Antibody Fv design against an ATP-cone domain-containing protein

The surface covered by our binder combines exposed helix faces, which mix charged and hydrophobic side chains, with neighbouring loops. It belongs to an ATP-cone domain-containing protein from Candidatus Saccharibacteria. All structures and outcomes here are computed, and none has been checked by experiment.

Target sequence: MNFVIKSNGVTEAYDSYKLEKSLIEAFRITKSPAGQAEHSTKYVLAEFQKWVQDKPEITSSDISRQVGKILGNIDPSTAYIFKNFKSII

Starting Fv: VH: EVQLQQSGAELVRAGSSVKMSCKASGYTFTNHYMNWVKQRPGQGLEWIGYIYNDNGNTKYNEKFKGKTTLTVDKSSSTAYMQLRSLTSEDSAVYFCARANIFVPPLLMDYWGQGTTLTVSS VL: DISMTQGTSSLSARLGDRVTISCRASQDIRFALNWYQQKPDGTVSLLIYYIDNLQSGVPSRFSGSGSGTDYSLTISTLEQEDIATYFCQQGLSLPATFGGGTKLEIK

The predicted pose of the binder on its target:
């Protein structure tokens, strides 16, 4: 299901399922064990919930950047792969 | 700061309809779903469905399809739930609860105080 | 539908006790497990999300654990204000479903 977000008068498509799939795919590329990938995905999404919970408006670029930053704090190699995907969300 | 203020208690006759409200403040209404949850006296919680506050798209628990209509008014940051063809089985407390669209899987981070519905025969 | 089971519907403990409330899912729900607290006045609030993340303002005596199908909520040192009913909830797939609740009482 595609969602619509707005920032500074700009309407953007957003797909939270694509975000999670992009995280999992990045871990697959760096050959992380499935259990570790799942644990790290939980951590990233939980930290993102804390960050996004009180934000007024954000863009898809803001989401990608913040998620990538959180991921980079625990797995820099996977964060690099994640940030270089053509489409994350 | 986040607040969900629900409309007051309702006493209605069986066979009629009722519409209750949930007014949101303290956050960007259109970045969220509004969920609705039913609790019968002395019982657990049942998820009714949600509405995406930006475009009005809904998902219903199959159990509540045909009974329930969810709507929103974006200009007043208010979500509504209408229940039709009321019976005693609809007597319950009904909660609204928000969920952020950006974060899977689903969680309901702030809840309204509940609206008590009593259906008389 | 994914069903959620809380095996204990009512639990009595003394102030200061360590209390554990269990929750089981009918299938693997990954980390999509949340806990809610319902106070005696009927108000409901999020307590823990994604197994073990405390919602803002929740005291550190609350903790969560589990994986797969088995999950727990623990109160390390029971306090008077913890009198409530506790519900687990899965958010992995729709319909979202709740456990039957565990009513916690002080004896």

Binder residues carry HC (heavy chain) or LC (light chain), and unprefixed residues belong to the target. Numbering runs sequentially along each chain. Each trial modifies the working design, the best so far, and is compared with it.

(1) The binder bearing HC Y52R and LC D52G is predicted to engage the target less tightly than the starting design. In CDR-H2, HC Y52 packs on F3 and hydrogen-bonds to the V4 backbone, while LC D52 in CDR-L2 forms a salt bridge with K42. The variant has no reliable pose. Glycine cannot pair with lysine, which may contribute to the loss.

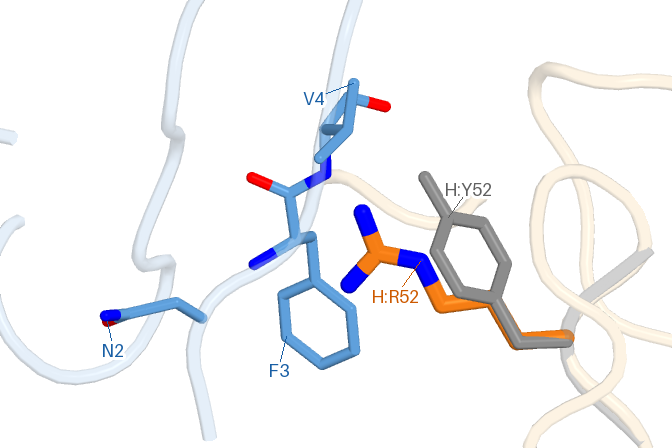
HC Y52R is overlaid on the earlier pose near N2, F3 and V4, with the old side chain gray, the new one orange and target residues blue. Here and below, any dashes link polar atoms that lie close in one sampled model; the text goes by what most predictions agree on, which may be fewer bonds.

(2) HC Y33A with LC Y49W gives a predicted loss of affinity. HC Y33 in CDR-H1 rests on F3, and framework residue LC Y49 lies against A46 and Q49, hydrogen-bonding to the A46 backbone. The variant cannot be placed confidently. Alanine removes a ring and tryptophan trades the hydroxyl for bulk, so either could be responsible.

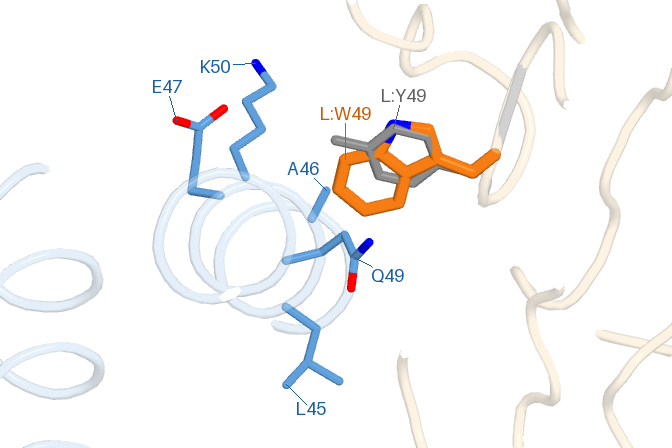
LC Y49W is overlaid on the earlier pose beside L45, A46, E47, Q49 and K50.

(3) Following HC D54Y and HC F102K, modelled binding is weaker. HC D54 only grazes V4 and K6, but HC F102 in CDR-H3 sits among I5, Y14, F48, V52, I58 and I63. No dependable pose emerges. The likelier culprit is lysine, since burying a charge among hydrophobic residues is costly.

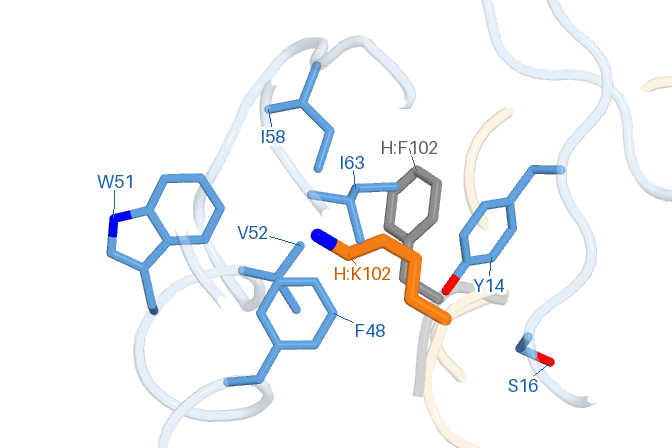
HC F102K is overlaid on the earlier pose among Y14, S16, F48, W51, V52, I58 and I63.

(4) Our calculations indicate that LC R30S and LC Y49K disfavor complex formation. LC R30 in CDR-L1 forms salt bridges with E20 and E38, which short, neutral serine cannot replace. Lysine meanwhile removes the ring covering A46 and Q49. With the pose uncertain, we cannot separate these costs.

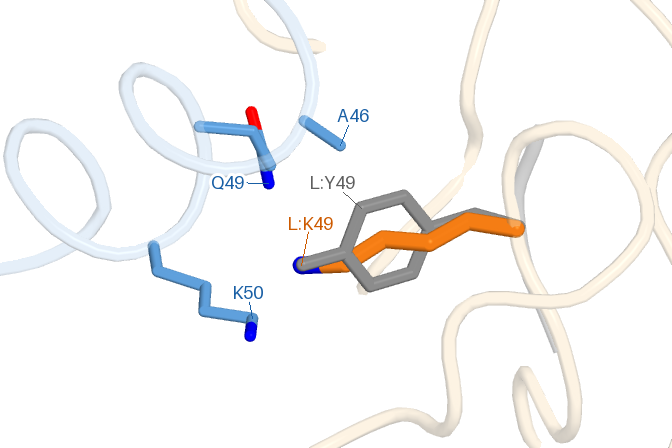
LC Y49K is overlaid on the earlier pose near A46, Q49 and K50.

(5) With HC Y27F and LC A32K, the binder is predicted to engage the target far more tightly. Neither residue at HC 27 makes a steady contact, nor does LC A32, but LC K32 reaches E20 to form a salt bridge. HC P104 and HC P105 also gain packing on Y17, and LC Y50 on K42. A second positive charge at the acidic patch is the plausible explanation, though untested alone. Both substitutions enter the working design.

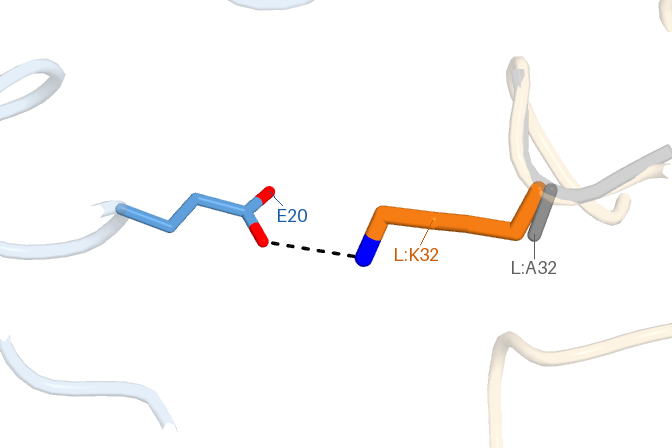
LC A32K is shown with E20.

(6) HC R98N with LC Y50W brings a large predicted loss of affinity. HC R98 hydrogen-bonds to the Q53 backbone, and LC Y50 lies against K42, L45 and A46. The variant finds no convincing pose. Asparagine may be too short to reach, or tryptophan too large for this helix face.

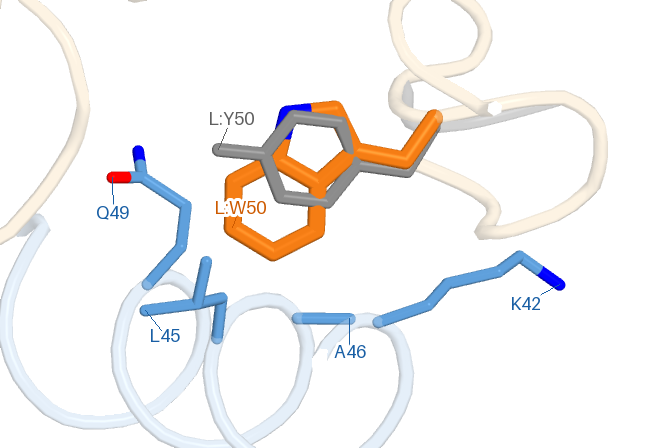
LC Y50W is overlaid on the earlier pose beside K42, L45, A46 and Q49.

(7) After HC Y52L and HC L107T, modelled binding is about as strong as before. HC Y52, which packs on N2 in the working design, becomes a leucine that merely brushes M1, N2 and F3. Threonine loosens the packing of HC L107 on Q49, and HC D109 loses its hydrogen bond to Q49. These contacts appear dispensable here, but the working design stays unchanged.

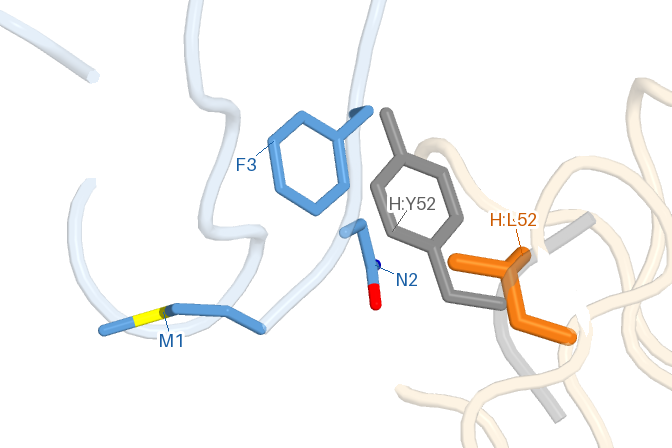
HC Y52L is shown with M1, N2 and F3.

(8) The calculations indicate that LC R30I and LC F31Y strongly disfavor the complex. Isoleucine cannot keep the salt bridges to E20 and E38, and tyrosine adds a hydroxyl where LC F31 packs on E38, T41, K42 and L45. No reliable pose remains, and the lost charge is the more obvious suspect.

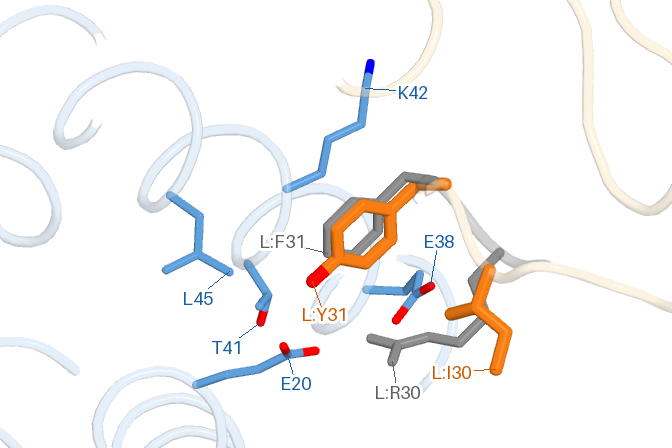
LC F31Y and LC R30I are overlaid on the earlier pose near E20, E38, T41, K42 and L45.

(9) The binder carrying HC N100E and LC I51Q is expected to hold the target far less tightly. HC N100 lightly touches Q49 and V52, and LC I51 grazes K42. The variant cannot be placed with confidence, and such faint contacts do not explain so large a loss.

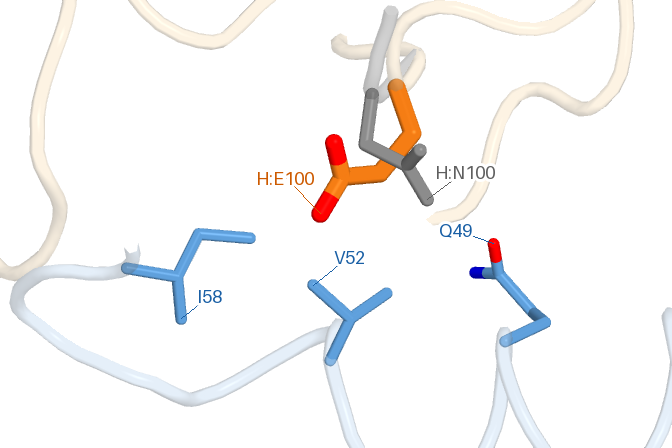
HC N100E is overlaid on the earlier pose near Q49, V52 and I58.

(10) For HC L107Q with LC R30Y, predicted affinity falls sharply. Glutamine replaces the leucine resting on Q49, tyrosine replaces the arginine bridging E20 and E38, and the pose becomes uncertain. Since trial 7 tolerates looser packing at HC 107, suspicion falls mainly on the missing arginine.

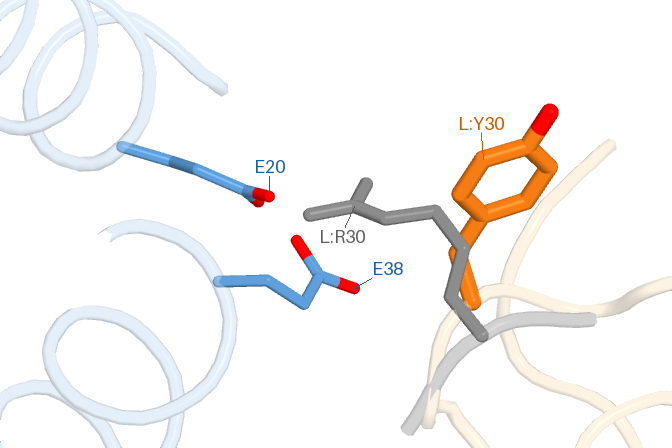
LC R30Y is overlaid on the earlier pose beside E20 and E38.

(11) Following HC Y52G and HC L107P, computed binding is weaker. Packing on N2 and Q49 disappears, and neither new residue contacts the target steadily. Compared with the replacements in trial 7, glycine and proline alter backbone freedom much more, so loop shape may be what suffers.

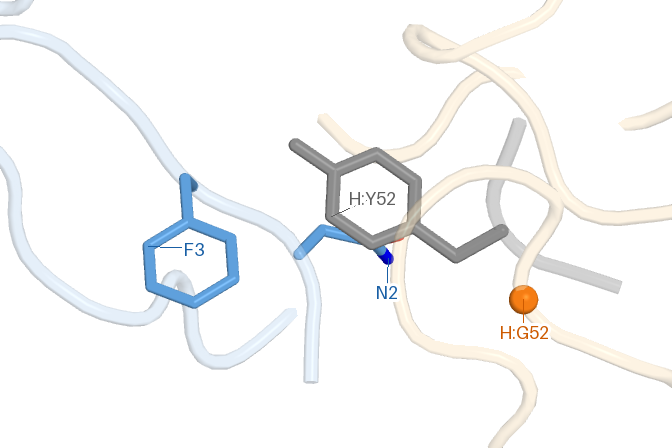
HC Y52G is shown with N2 and F3.

(12) Our calculations indicate that HC N55T and LC F31W favor complex formation. In CDR-H2, threonine packs on F3, where asparagine only brushes M1 and F3. LC W31 keeps the packing on E38, K42 and L45, exchanges T41 for E20, and hydrogen-bonds to E38. Its broad ring and NH donor seem suited to this partly acidic surface, though both substitutions may contribute. Both are carried forward.

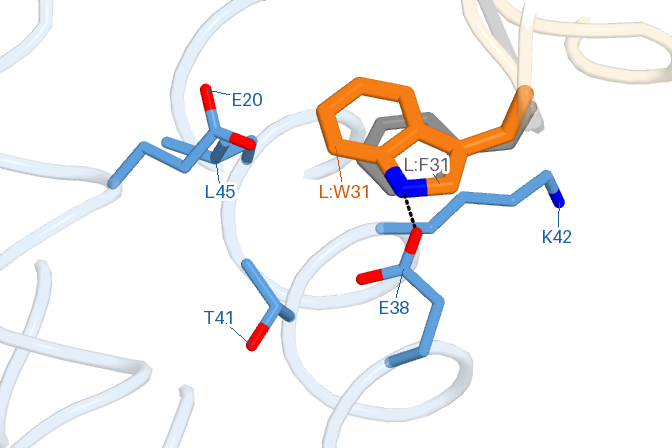
LC F31W is shown among E20, E38, T41, K42 and L45.

(13) With HC P105V and LC R30Y, the binder is predicted to engage far less tightly. HC P105 packs on Y17 and constrains CDR-H3, while LC R30 again bridges E20 and E38. The variant lacks a trustworthy pose. Every replacement of this arginine accompanies a loss, although always alongside another substitution.

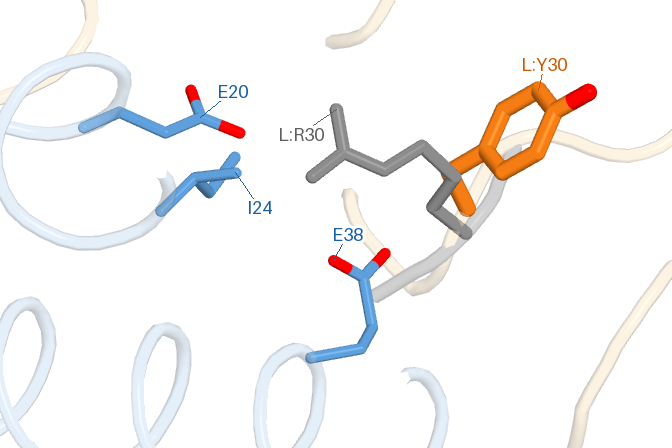
LC R30Y is overlaid on the earlier pose near E20, I24 and E38.

(14) HC T55N with LC N53T produces a large predicted drop in affinity. Restoring the HC asparagine gives up packing on F3, and the LC threonine loses the light touch on K42 and A46. The pose shifts, breaking hydrogen bonds from HC R98 to Q53 and HC N100 to Q49, along with HC L107 packing on Q49. The damage probably reflects this wider rearrangement.

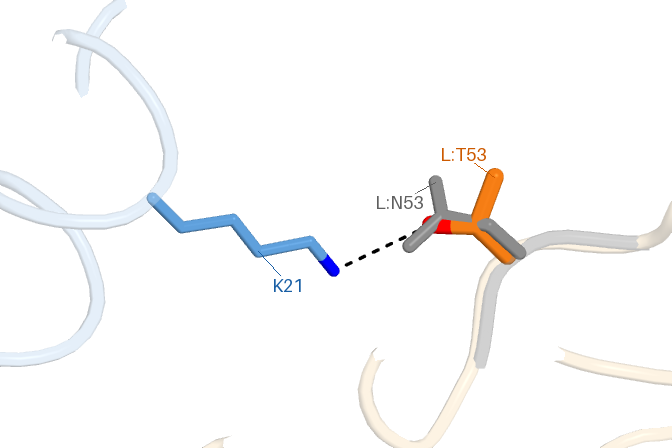
LC N53T is shown near K21, with the old binder overlaid on the new pose.

(15) After HC N100I and LC K32M, modelled binding is much weaker. HC N100 hydrogen-bonds to Q49 in the working design, and LC K32 pairs with E20. Nonpolar side chains can do neither, and no confident placement results. Methionine keeps roughly the length of lysine, so the result is consistent with charge mattering at LC 32.

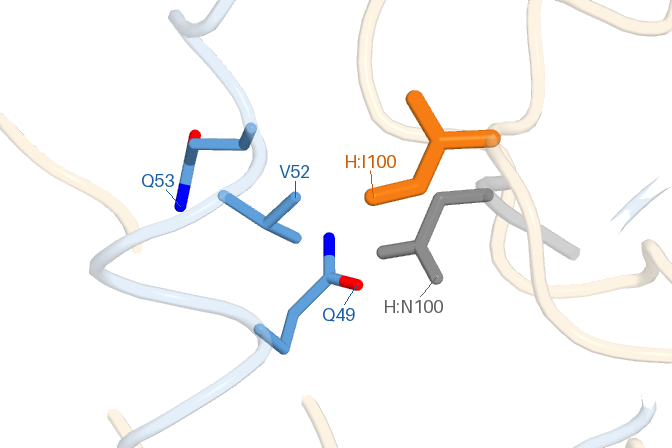
HC N100I is shown with Q49, V52 and Q53.

(16) The calculations indicate that HC P104L and LC I51Q strongly disfavor the complex. Leucine retains packing on Y17, glutamine adds a hydrogen bond to its packing on K42, and the LC L92 backbone bonds to Y17. However, HC N100 loses Q49, HC P105 loses Y17, and LC W31 loses E20. Local gains can apparently be outweighed by disruption nearby.

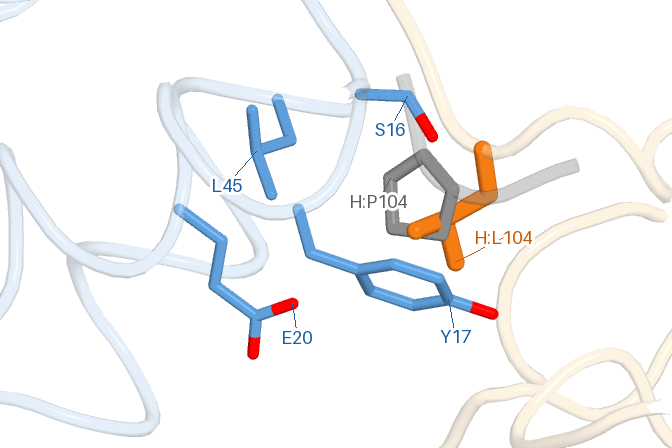
HC P104L is shown with S16, Y17, E20 and L45.

(17) The binder bearing HC P104D and LC Y50F is predicted to engage the target more tightly. Aspartate gives up Y17 and makes no steady contact, while phenylalanine keeps L45 and A46 but releases K42. HC N100 loses its bond to Q49, yet HC Y52 gains packing on Y14, HC V103 on F48, and HC P105 on S16. The benefit may come from the loops settling differently. Both substitutions join the working design.

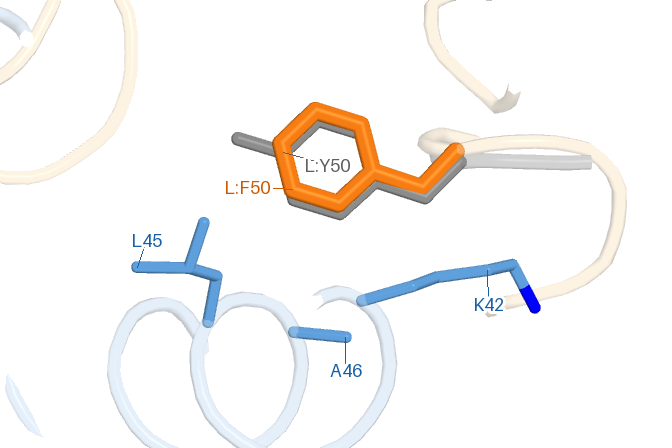
LC Y50F is shown with K42, L45 and A46.

(18) HC F102H with LC N53Y gives a predicted loss of affinity. HC F102 packs on Y14, I58, I63 and I89, whereas histidine keeps only I63, and HC Y52 also loses Y14. LC Y53 firms up a faint contact with K42 and A46, apparently without compensating. As with lysine in trial 3, a polar residue seems poorly suited to this pocket.

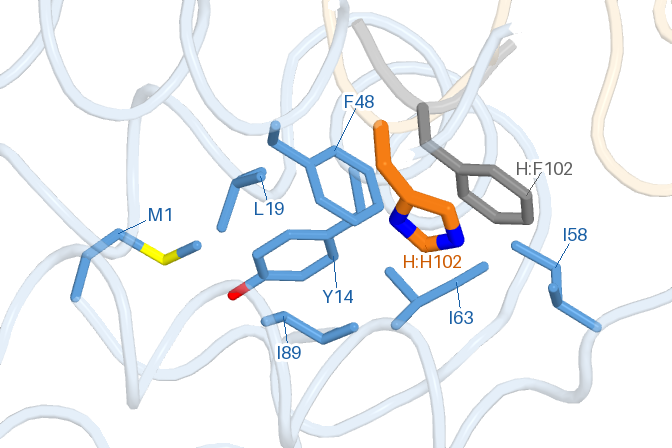
HC F102H is shown among M1, Y14, L19, F48, I58, I63 and I89.

The best design comes from trial 17 and carries HC Y27F, HC N55T, HC P104D, LC F31W, LC A32K and LC Y50F. It is predicted to bind far better than the start, with moderate confidence in its interface.

Final Fv: VH: EVQLQQSGAELVRAGSSVKMSCKASGFTFTNHYMNWVKQRPGQGLEWIGYIYNDTGNTKYNEKFKGKTTLTVDKSSSTAYMQLRSLTSEDSAVYFCARANIFVDPLLMDYWGQGTTLTVSS VL: DISMTQGTSSLSARLGDRVTISCRASQDIRWKLNWYQQKPDGTVSLLIYFIDNLQSGVPSRFSGSGSGTDYSLTISTLEQEDIATYFCQQGLSLPATFGGGTKLEIK

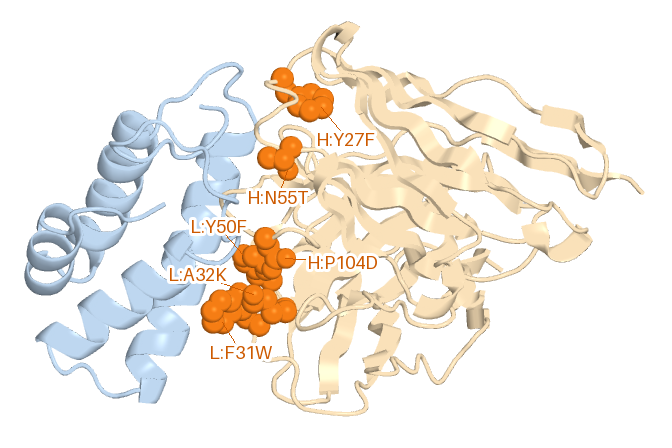
The final complex shows the target in pale blue, the binder in pale orange and the substituted side chains as orange spheres.

Because substitutions come in pairs, the lessons for single positions are inferences. The predictions favor long, positive side chains at LC 30 and LC 32 for the acidic patch of E20 and E38, with tryptophan at LC 31 between them. They favor a nonpolar ring at HC 102 for the pocket around Y14, I58 and I63. Along the helix, they favor tyrosine at LC 49 and phenylalanine at LC 50, while retaining LC D52 opposite K42 and HC R98 at the Q53 backbone. HC 52 and HC 107 tolerate some change. The things to avoid are neutralizing the CDR-L1 charges, putting polar groups in the hydrophobic pocket, and buying a local contact at the expense of its neighbours.